# Fitting a helical minibinder to a loop-rich protein surface

How does a small helical protein hold on to a surface made mostly of loops? Loops can present greasy side chains, charges and bare backbone close together, and every polar group that a binder buries gives up its water and needs a new partner. Our target is a dinitrogenase iron-molybdenum cofactor biosynthesis domain-containing protein from Candidatus Methanofastidiosa.

Target sequence, possibly a single domain: MKVAIPTGFIGGLEDEIFPHFGKAPTFTLVDIKDNMVKSTEIIKNSGEHFGGLLTPSDILLEKNIQALICLGAGPRALEKLRSQKVEIYITIQGLAKEALEYFIQGRLHKMSNEEACKDHMH

Starting minibinder, 69 residues: SLSREEMGRLLLRDPAAFVEEILSYGDTPAVRRALSRMSLRIVEVSDDPDKDLARAEALYDEIVAAIRQ

Computed backbone of the complex, before any changes:
């Protein structure tokens, strides 16, 4: 299972979760198998190799992620990701590794369809 | 080397280049921790460019303090 976490400029599991999914400098991609971390990859949240044309959601979909762990995301990003069967999990501010641990334990809140429709926070 | 003001302006314009410049002074766990914490604060954009620059310079001061530890 491949999971994405928005992270700061350093990236990786020792970095902080970045509050705004779309503005995160990097995404930390984690490959999980049998409830264990198999590998991590740090990618830039920029479409530089496509002239800046890719949205954050497009970048993640290109990487074939199956879940996003975040503090929140905009309605359009949520709709695009969920339409491609990406599950959205909500966490609180902290280290990426801490949120990942809760995700593996099944302790993170999975965003429902009702919450996605009502999430209009500015 | 760049001045405090030049580093503040760099942080606002190109945060990735700012991080690379800081790491060139010394890539330690303490410096990486300071940069990680800084990431959370640079998303606070205002309509006042002078306030933004002052905030960026203050963040740079915090990073420099961590480097000198």

Every structure and outcome here is computed, and none has been confirmed by experiment. Each variant is built on the current lead, the best design so far, and compared with it. We begin with the starting design, which has no reliably predicted position on the target.

## L23M, L35M and S39L

Q: What should we expect of binding with L23M, L35M and S39L?

A: Probably diminished binding. Two leucines in the binder's second and third helices become flexible methionines, and a small serine becomes leucine. Neither design docks convincingly, so the comparison is uncertain and contacts cannot explain it. The starting design remains the current lead.

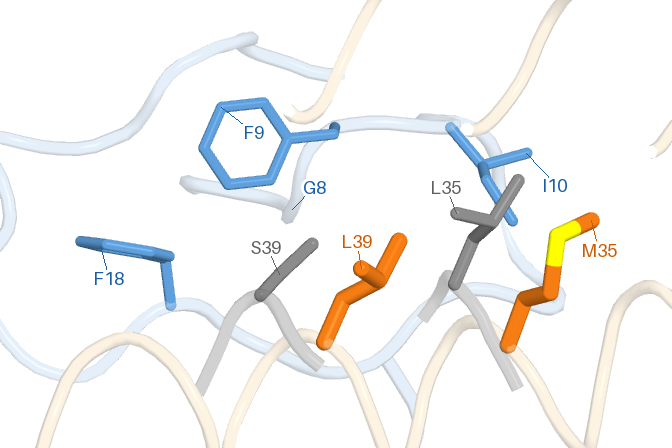
Binder substitutions S39L and L35M near target Gly8, Phe9, Ile10 and Phe18, with old side chains gray, new ones orange and target residues blue. Only one of the repeated predictions is pictured each time, with dashes for its possible hydrogen bonds; a bond that most other predictions lack is treated as absent in the text.

## R9E, L35H and D48S

Q: What verdict would you give R9E, L35H and D48S?

A: Very favourable; predicted binding goes up sharply. A credible complex appears, with binder His35, in the third helix, resting against target Ile10. Binder Glu9, in the first helix, and Ser48, in a loop, make no lasting contact, though they might influence the fold or charge distribution. We cannot apportion the credit, and all three pass into the current lead.

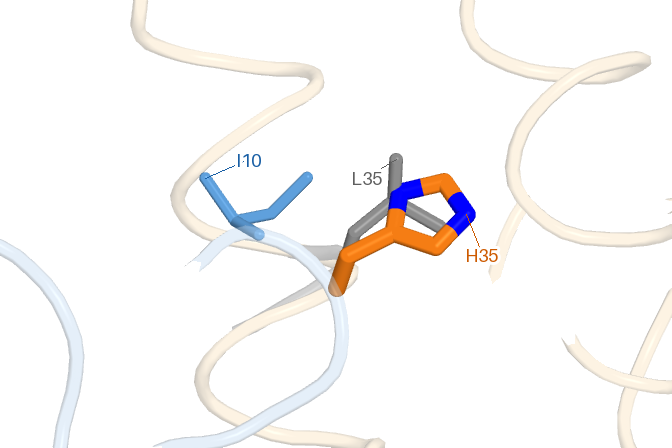
L35H beside target Ile10.

## A16E, Y25F and D50E

Q: How do A16E, Y25F and D50E affect affinity?

A: Predicted affinity decreases greatly, and the docking becomes unreliable. Binder Ala16, in the second helix, had touched target Phe9, whereas Tyr25 and Asp50 had no regular partner on the target. A carboxylate beside an aromatic ring is a plausible culprit, but it is not tested alone.

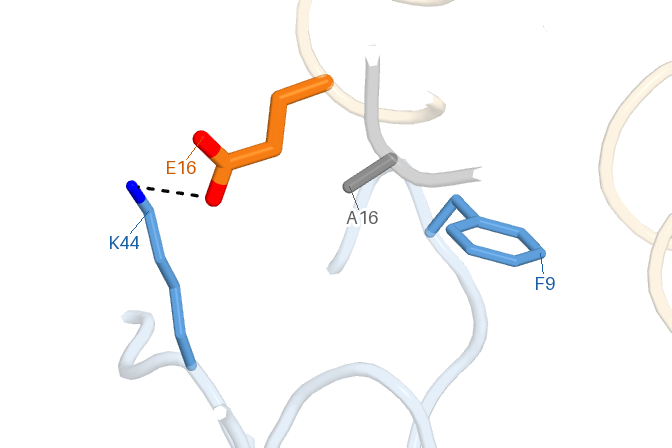
A16E with target Phe9 and Lys44.

## L40E, S48D and A58R

Q: Are L40E, S48D and A58R tolerated without loss of affinity?

A: No, much of the predicted affinity is lost, along with any dependable pose. Binder Leu40, in the third helix, had covered target Phe18 and Pro19, nonpolar surfaces that offer glutamate no compensation for shedding water. Positions 48 and 58 had no consistent target contact, although undoing the earlier D48S could also matter.

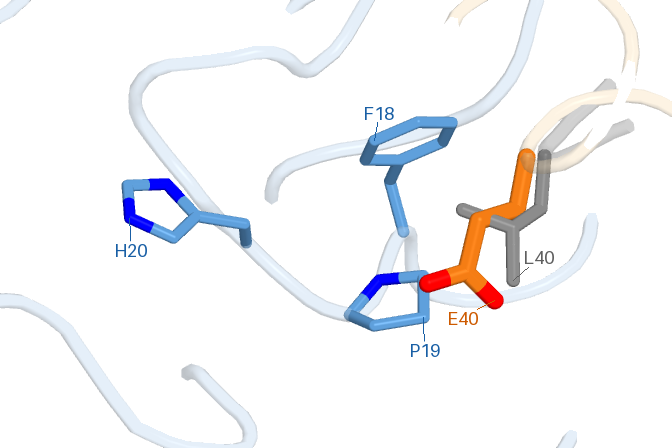
L40E with target Phe18, Pro19 and His20.

## A16L and L23M

Q: If the binder carried A16L and L23M, would it bind more strongly?

A: No, it is predicted to weaken greatly. In the binder's second helix, position 16 still meets target Phe9 and position 23 still meets target Ile10. Leucine may be too bulky where alanine sat, or methionine too mobile, but the unchanged partners leave the loss unexplained.

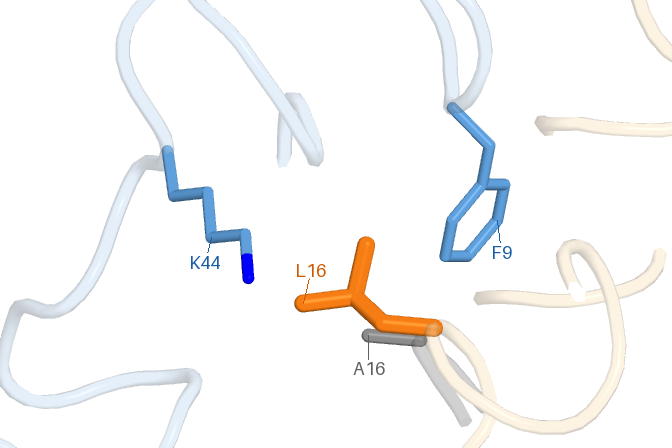
A16L with target Phe9 and Lys44.

## V19A, I42V and D47A

Q: Judge the variant with V19A, I42V and D47A: does binding drop?

A: Yes, it drops steeply in the prediction. Binder positions 19 and 42 still reach target Phe9 from the second and third helices, but with less hydrocarbon to cover its ring. Binder Ala47 cannot keep the salt bridge that aspartate made with target Lys23. Thinner packing and the missing charge pair may both contribute.

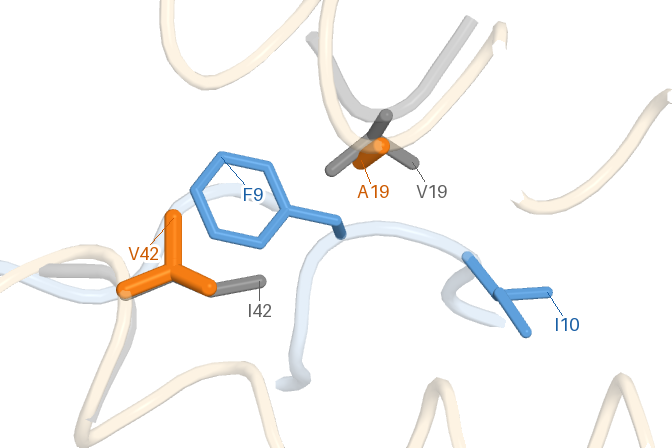
V19A and I42V with target Phe9 and Ile10.

## S39K and V43L

Q: What is the expected outcome of S39K and V43L?

A: Probably much diminished binding, with no trustworthy pose. Binder Ser39 had nestled against target Gly8, Phe9 and Phe18, hydrogen bonding to the Phe9 backbone. One helical turn along, Val43 had fitted among target Phe9, Phe18 and Pro25. Both replacements are larger, suggesting that this stretch has little spare room.

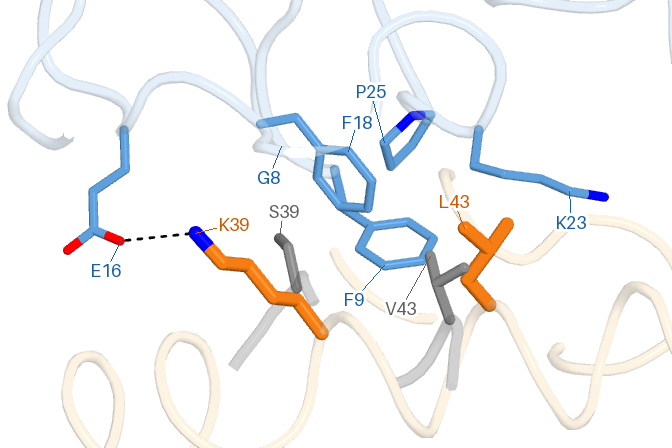
S39K and V43L with target Gly8, Phe9, Glu16, Phe18, Lys23 and Pro25.

## V19I and S39H

Q: What is your verdict on V19I and S39H?

A: Very unfavourable; predicted binding goes down sharply and the binder no longer finds a clear position. Isoleucine adds a carbon where binder Val19 met target Phe9, and histidine puts a ring where Ser39 reached the target backbone. Crowding is again a reasonable inference, at either position or both.

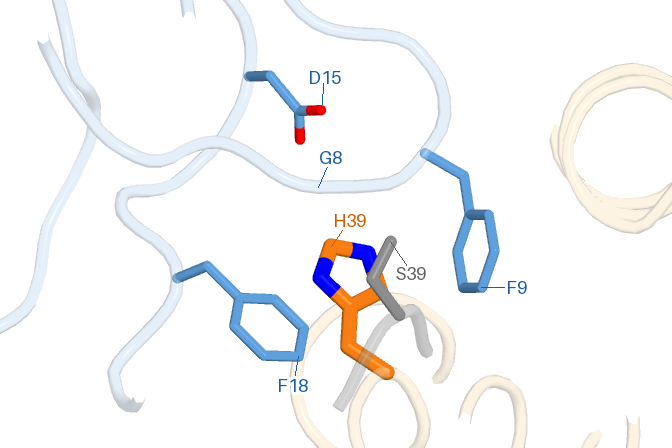
S39H with target Gly8, Phe9, Asp15 and Phe18.

## Y25F and H35F

Q: What do Y25F and H35F do to affinity?

A: Predicted affinity increases. Binder position 35 stays against target Ile10, and a nonpolar ring plausibly suits that hydrocarbon better than polar histidine does. Binder position 25 loses a hydroxyl and still has no stable target contact, but we cannot exclude an indirect contribution. Both substitutions join the current lead.

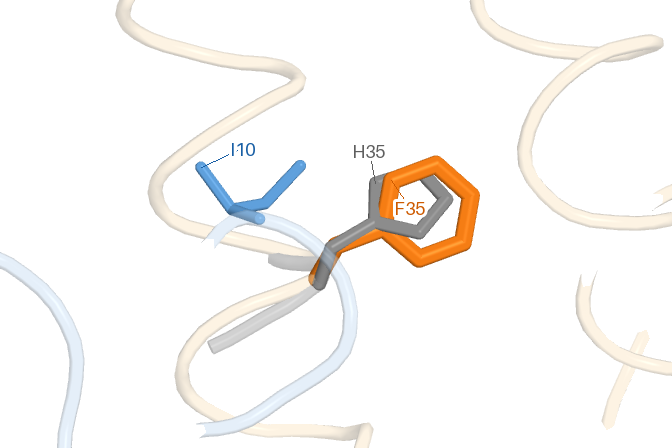
H35F beside target Ile10.

## F35L

Q: Can the binder take F35L without losing affinity?

A: Yes, and predicted affinity even improves. Binder Leu35 keeps the contact with target Ile10, perhaps fitting it more closely than a flat ring can. Elsewhere, binder Ala16 now meets target Phe9, while Ser39 leaves target Phe18.

This variant becomes the current lead. Notice that leucine is the starting residue, so the earlier large gain may owe more to R9E or D48S than to histidine.

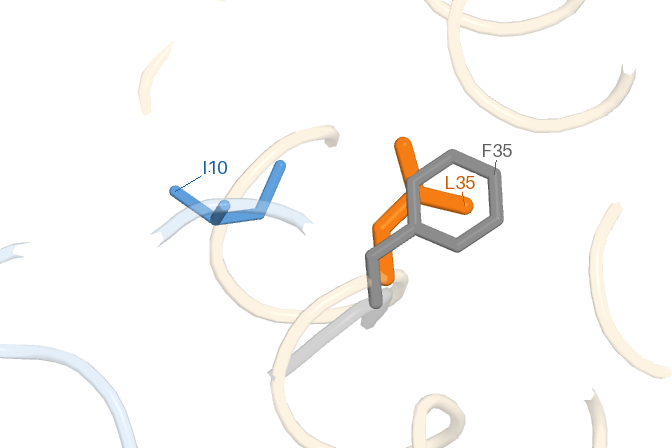
F35L beside target Ile10.

## D47P

Q: Would D47P make binding stronger?

A: No, it is predicted to weaken instead. Proline at the end of the binder's third helix gives up the salt bridge to target Lys23 and the contact with target His49, and binder Ala16 slips off target Phe9. Binder Arg33 gains a salt bridge to target Glu16, and Ser39 regains target Phe18, apparently without compensating. The lost charge is a likely cause, though proline also constrains the backbone.

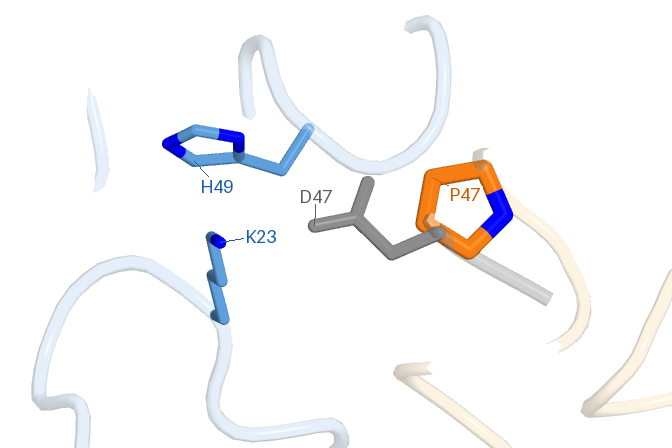
D47P with target Lys23 and His49.

## V19A and V43A

Q: Does binding drop with V19A and V43A?

A: Yes, the computed drop is large. Binder Ala19 still touches target Phe9, but Ala43 keeps only target Phe18, letting go of Phe9 and Pro25. Binder Ala16 also loses target Phe9 and Asp47 loses target His49, while Ser36 comes against target Asp15. Trimming both valines probably leaves the hydrophobic centre underfilled.

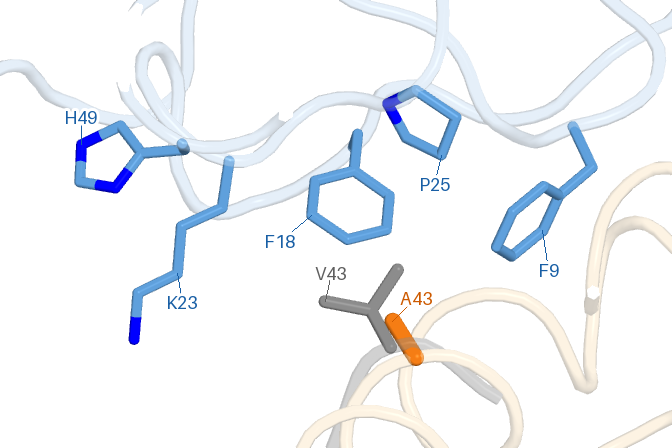
V43A with target Phe9, Phe18, Lys23, Pro25 and His49.

## I22F and S39G

Q: What outcome do you expect from I22F and S39G?

A: Probably diminished binding. Binder Gly39 only grazes target Phe9 and Phe18, and serine's contact with target Gly8 and hydrogen bond to the Phe9 backbone are gone. Glycine also tends to loosen a helix. Binder position 22 has no persistent target contact before or after, but the larger ring could disturb the fold.

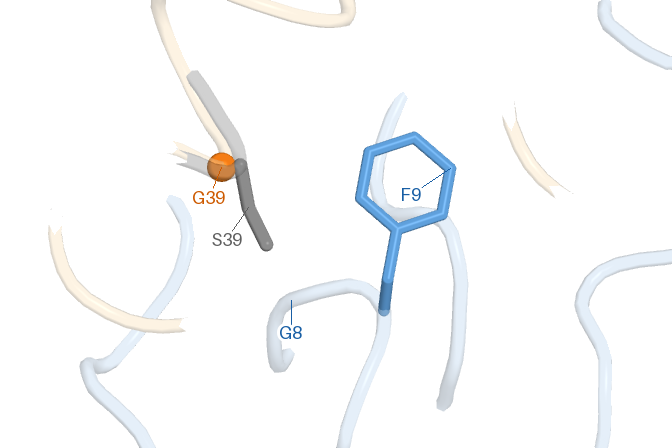
S39G with target Gly8 and Phe9.

## P15I and R37G

Q: How would you rate P15I and R37G for binding?

A: Very unfavourable; modelled binding falls a long way. Binder position 15 still meets target Phe9, and position 37 still just brushes target Glu16, but the binder shifts on the target. Its Val43 loses target Pro25 and its Asp47 loses target His49, while Ser39 picks up target Phe18. Removing a proline from the start of the second helix, or putting glycine in the third, may alter how those helices sit.

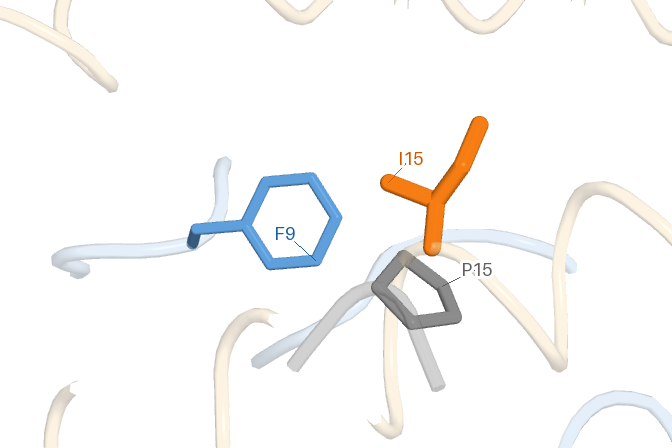
P15I beside target Phe9.

## L23H

Q: What is the effect of L23H on affinity?

A: Predicted affinity decreases. Either residue at binder position 23 only skims target Ile10, yet binder Ala16 loses target Phe9, Arg32 loses target Ile10 and Asp47 loses target His49. Such scattered losses suggest that leucine's shape helps to seat the binder's helices.

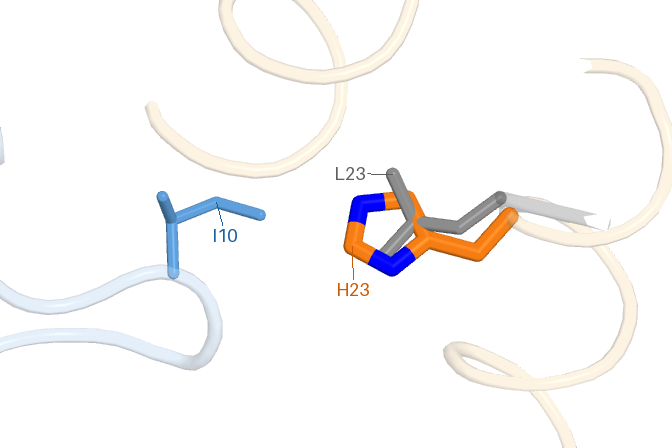
L23H beside target Ile10.

## L23I, S36P and V43E

Q: Is the combination of L23I, S36P and V43E tolerated?

A: No, predicted affinity falls heavily and no convincing pose remains. Binder Ser36 had hydrogen bonded to target Asp15; proline cannot, and may kink the third helix. Glutamate brings charge to where binder Val43 lay among target Phe9, Phe18 and Pro25, and isoleucine reshapes position 23 near target Ile10. Any of these could contribute.

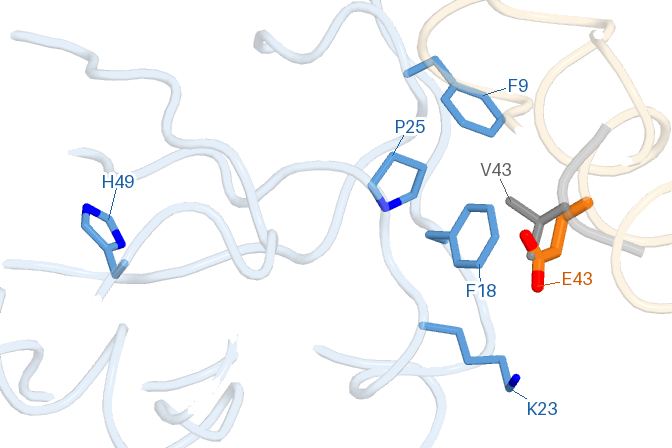
V43E with target Phe9, Phe18, Lys23, Pro25 and His49.

## D47E

Q: If the binder carried D47E, would its binding get stronger?

A: No, predicted binding stays about the same. Binder Glu47 keeps the salt bridge to target Lys23 and lies against that residue, though it no longer touches target His49. Set beside D47P, this suggests that negative charge matters more here than exact length. The current lead keeps aspartate.

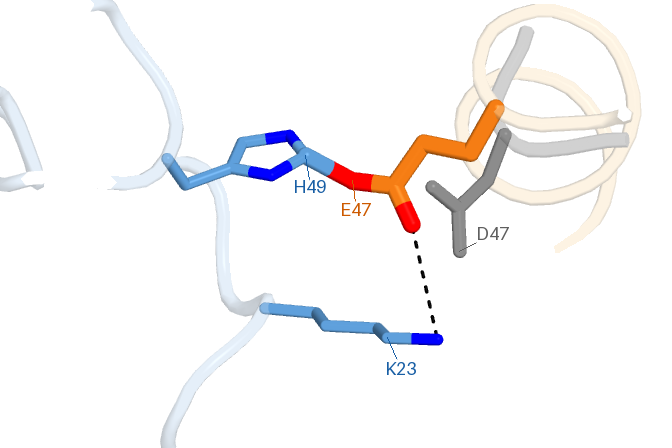
D47E with target Lys23 and His49.

## What this target wants

The best design is the F35L variant, with a confidently modelled interface and far better predicted binding than the start.

Its sequence: SLSREEMGELLLRDPAAFVEEILSFGDTPAVRRALSRMSLRIVEVSDSPDKDLARAEALYDEIVAAIRQ

It differs from the start only by R9E, Y25F and D48S. None makes a sustained target contact, so any benefit is presumably indirect, through a binding face that was already in the sequence.

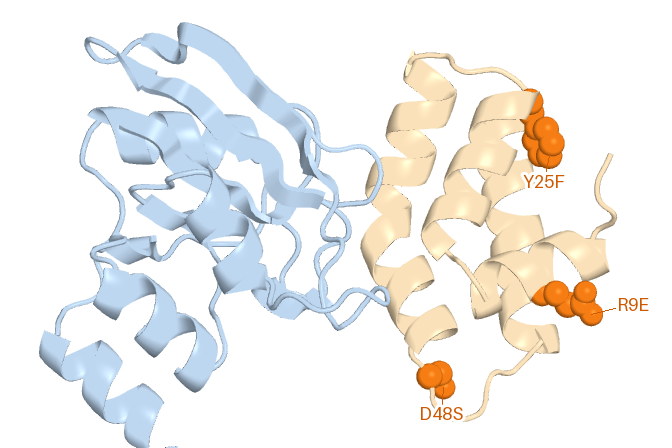
The whole final complex, with the target pale blue, the binder pale orange and side chains that differ from the start as orange spheres.

The predictions favor a closely fitted nonpolar surface. Binder Pro15, Ala16, Val19, Ile42 and Val43 surround target Phe9, while Leu40 and Val43 cover target Phe18 and reach Pro19 and Pro25, respectively. Target Ile10 meets binder Arg32 and position 35, where leucine is preferred to phenylalanine. Leucine is also favored nearby at binder position 23.

They also favor well-placed polar partners: a small hydrogen-bonding serine at binder position 39 for the backbone of target Phe9, Ser36 for target Asp15, and aspartate or glutamate at position 47 for target Lys23.

They disfavor charge at binder positions 16, 40 and 43, extra bulk at 16, 19, 39 and 43, trimmed valines at 19 and 43, and proline or glycine in the third helix. Most of these warnings come from combined substitutions, so they are firmer as a pattern than for any single position.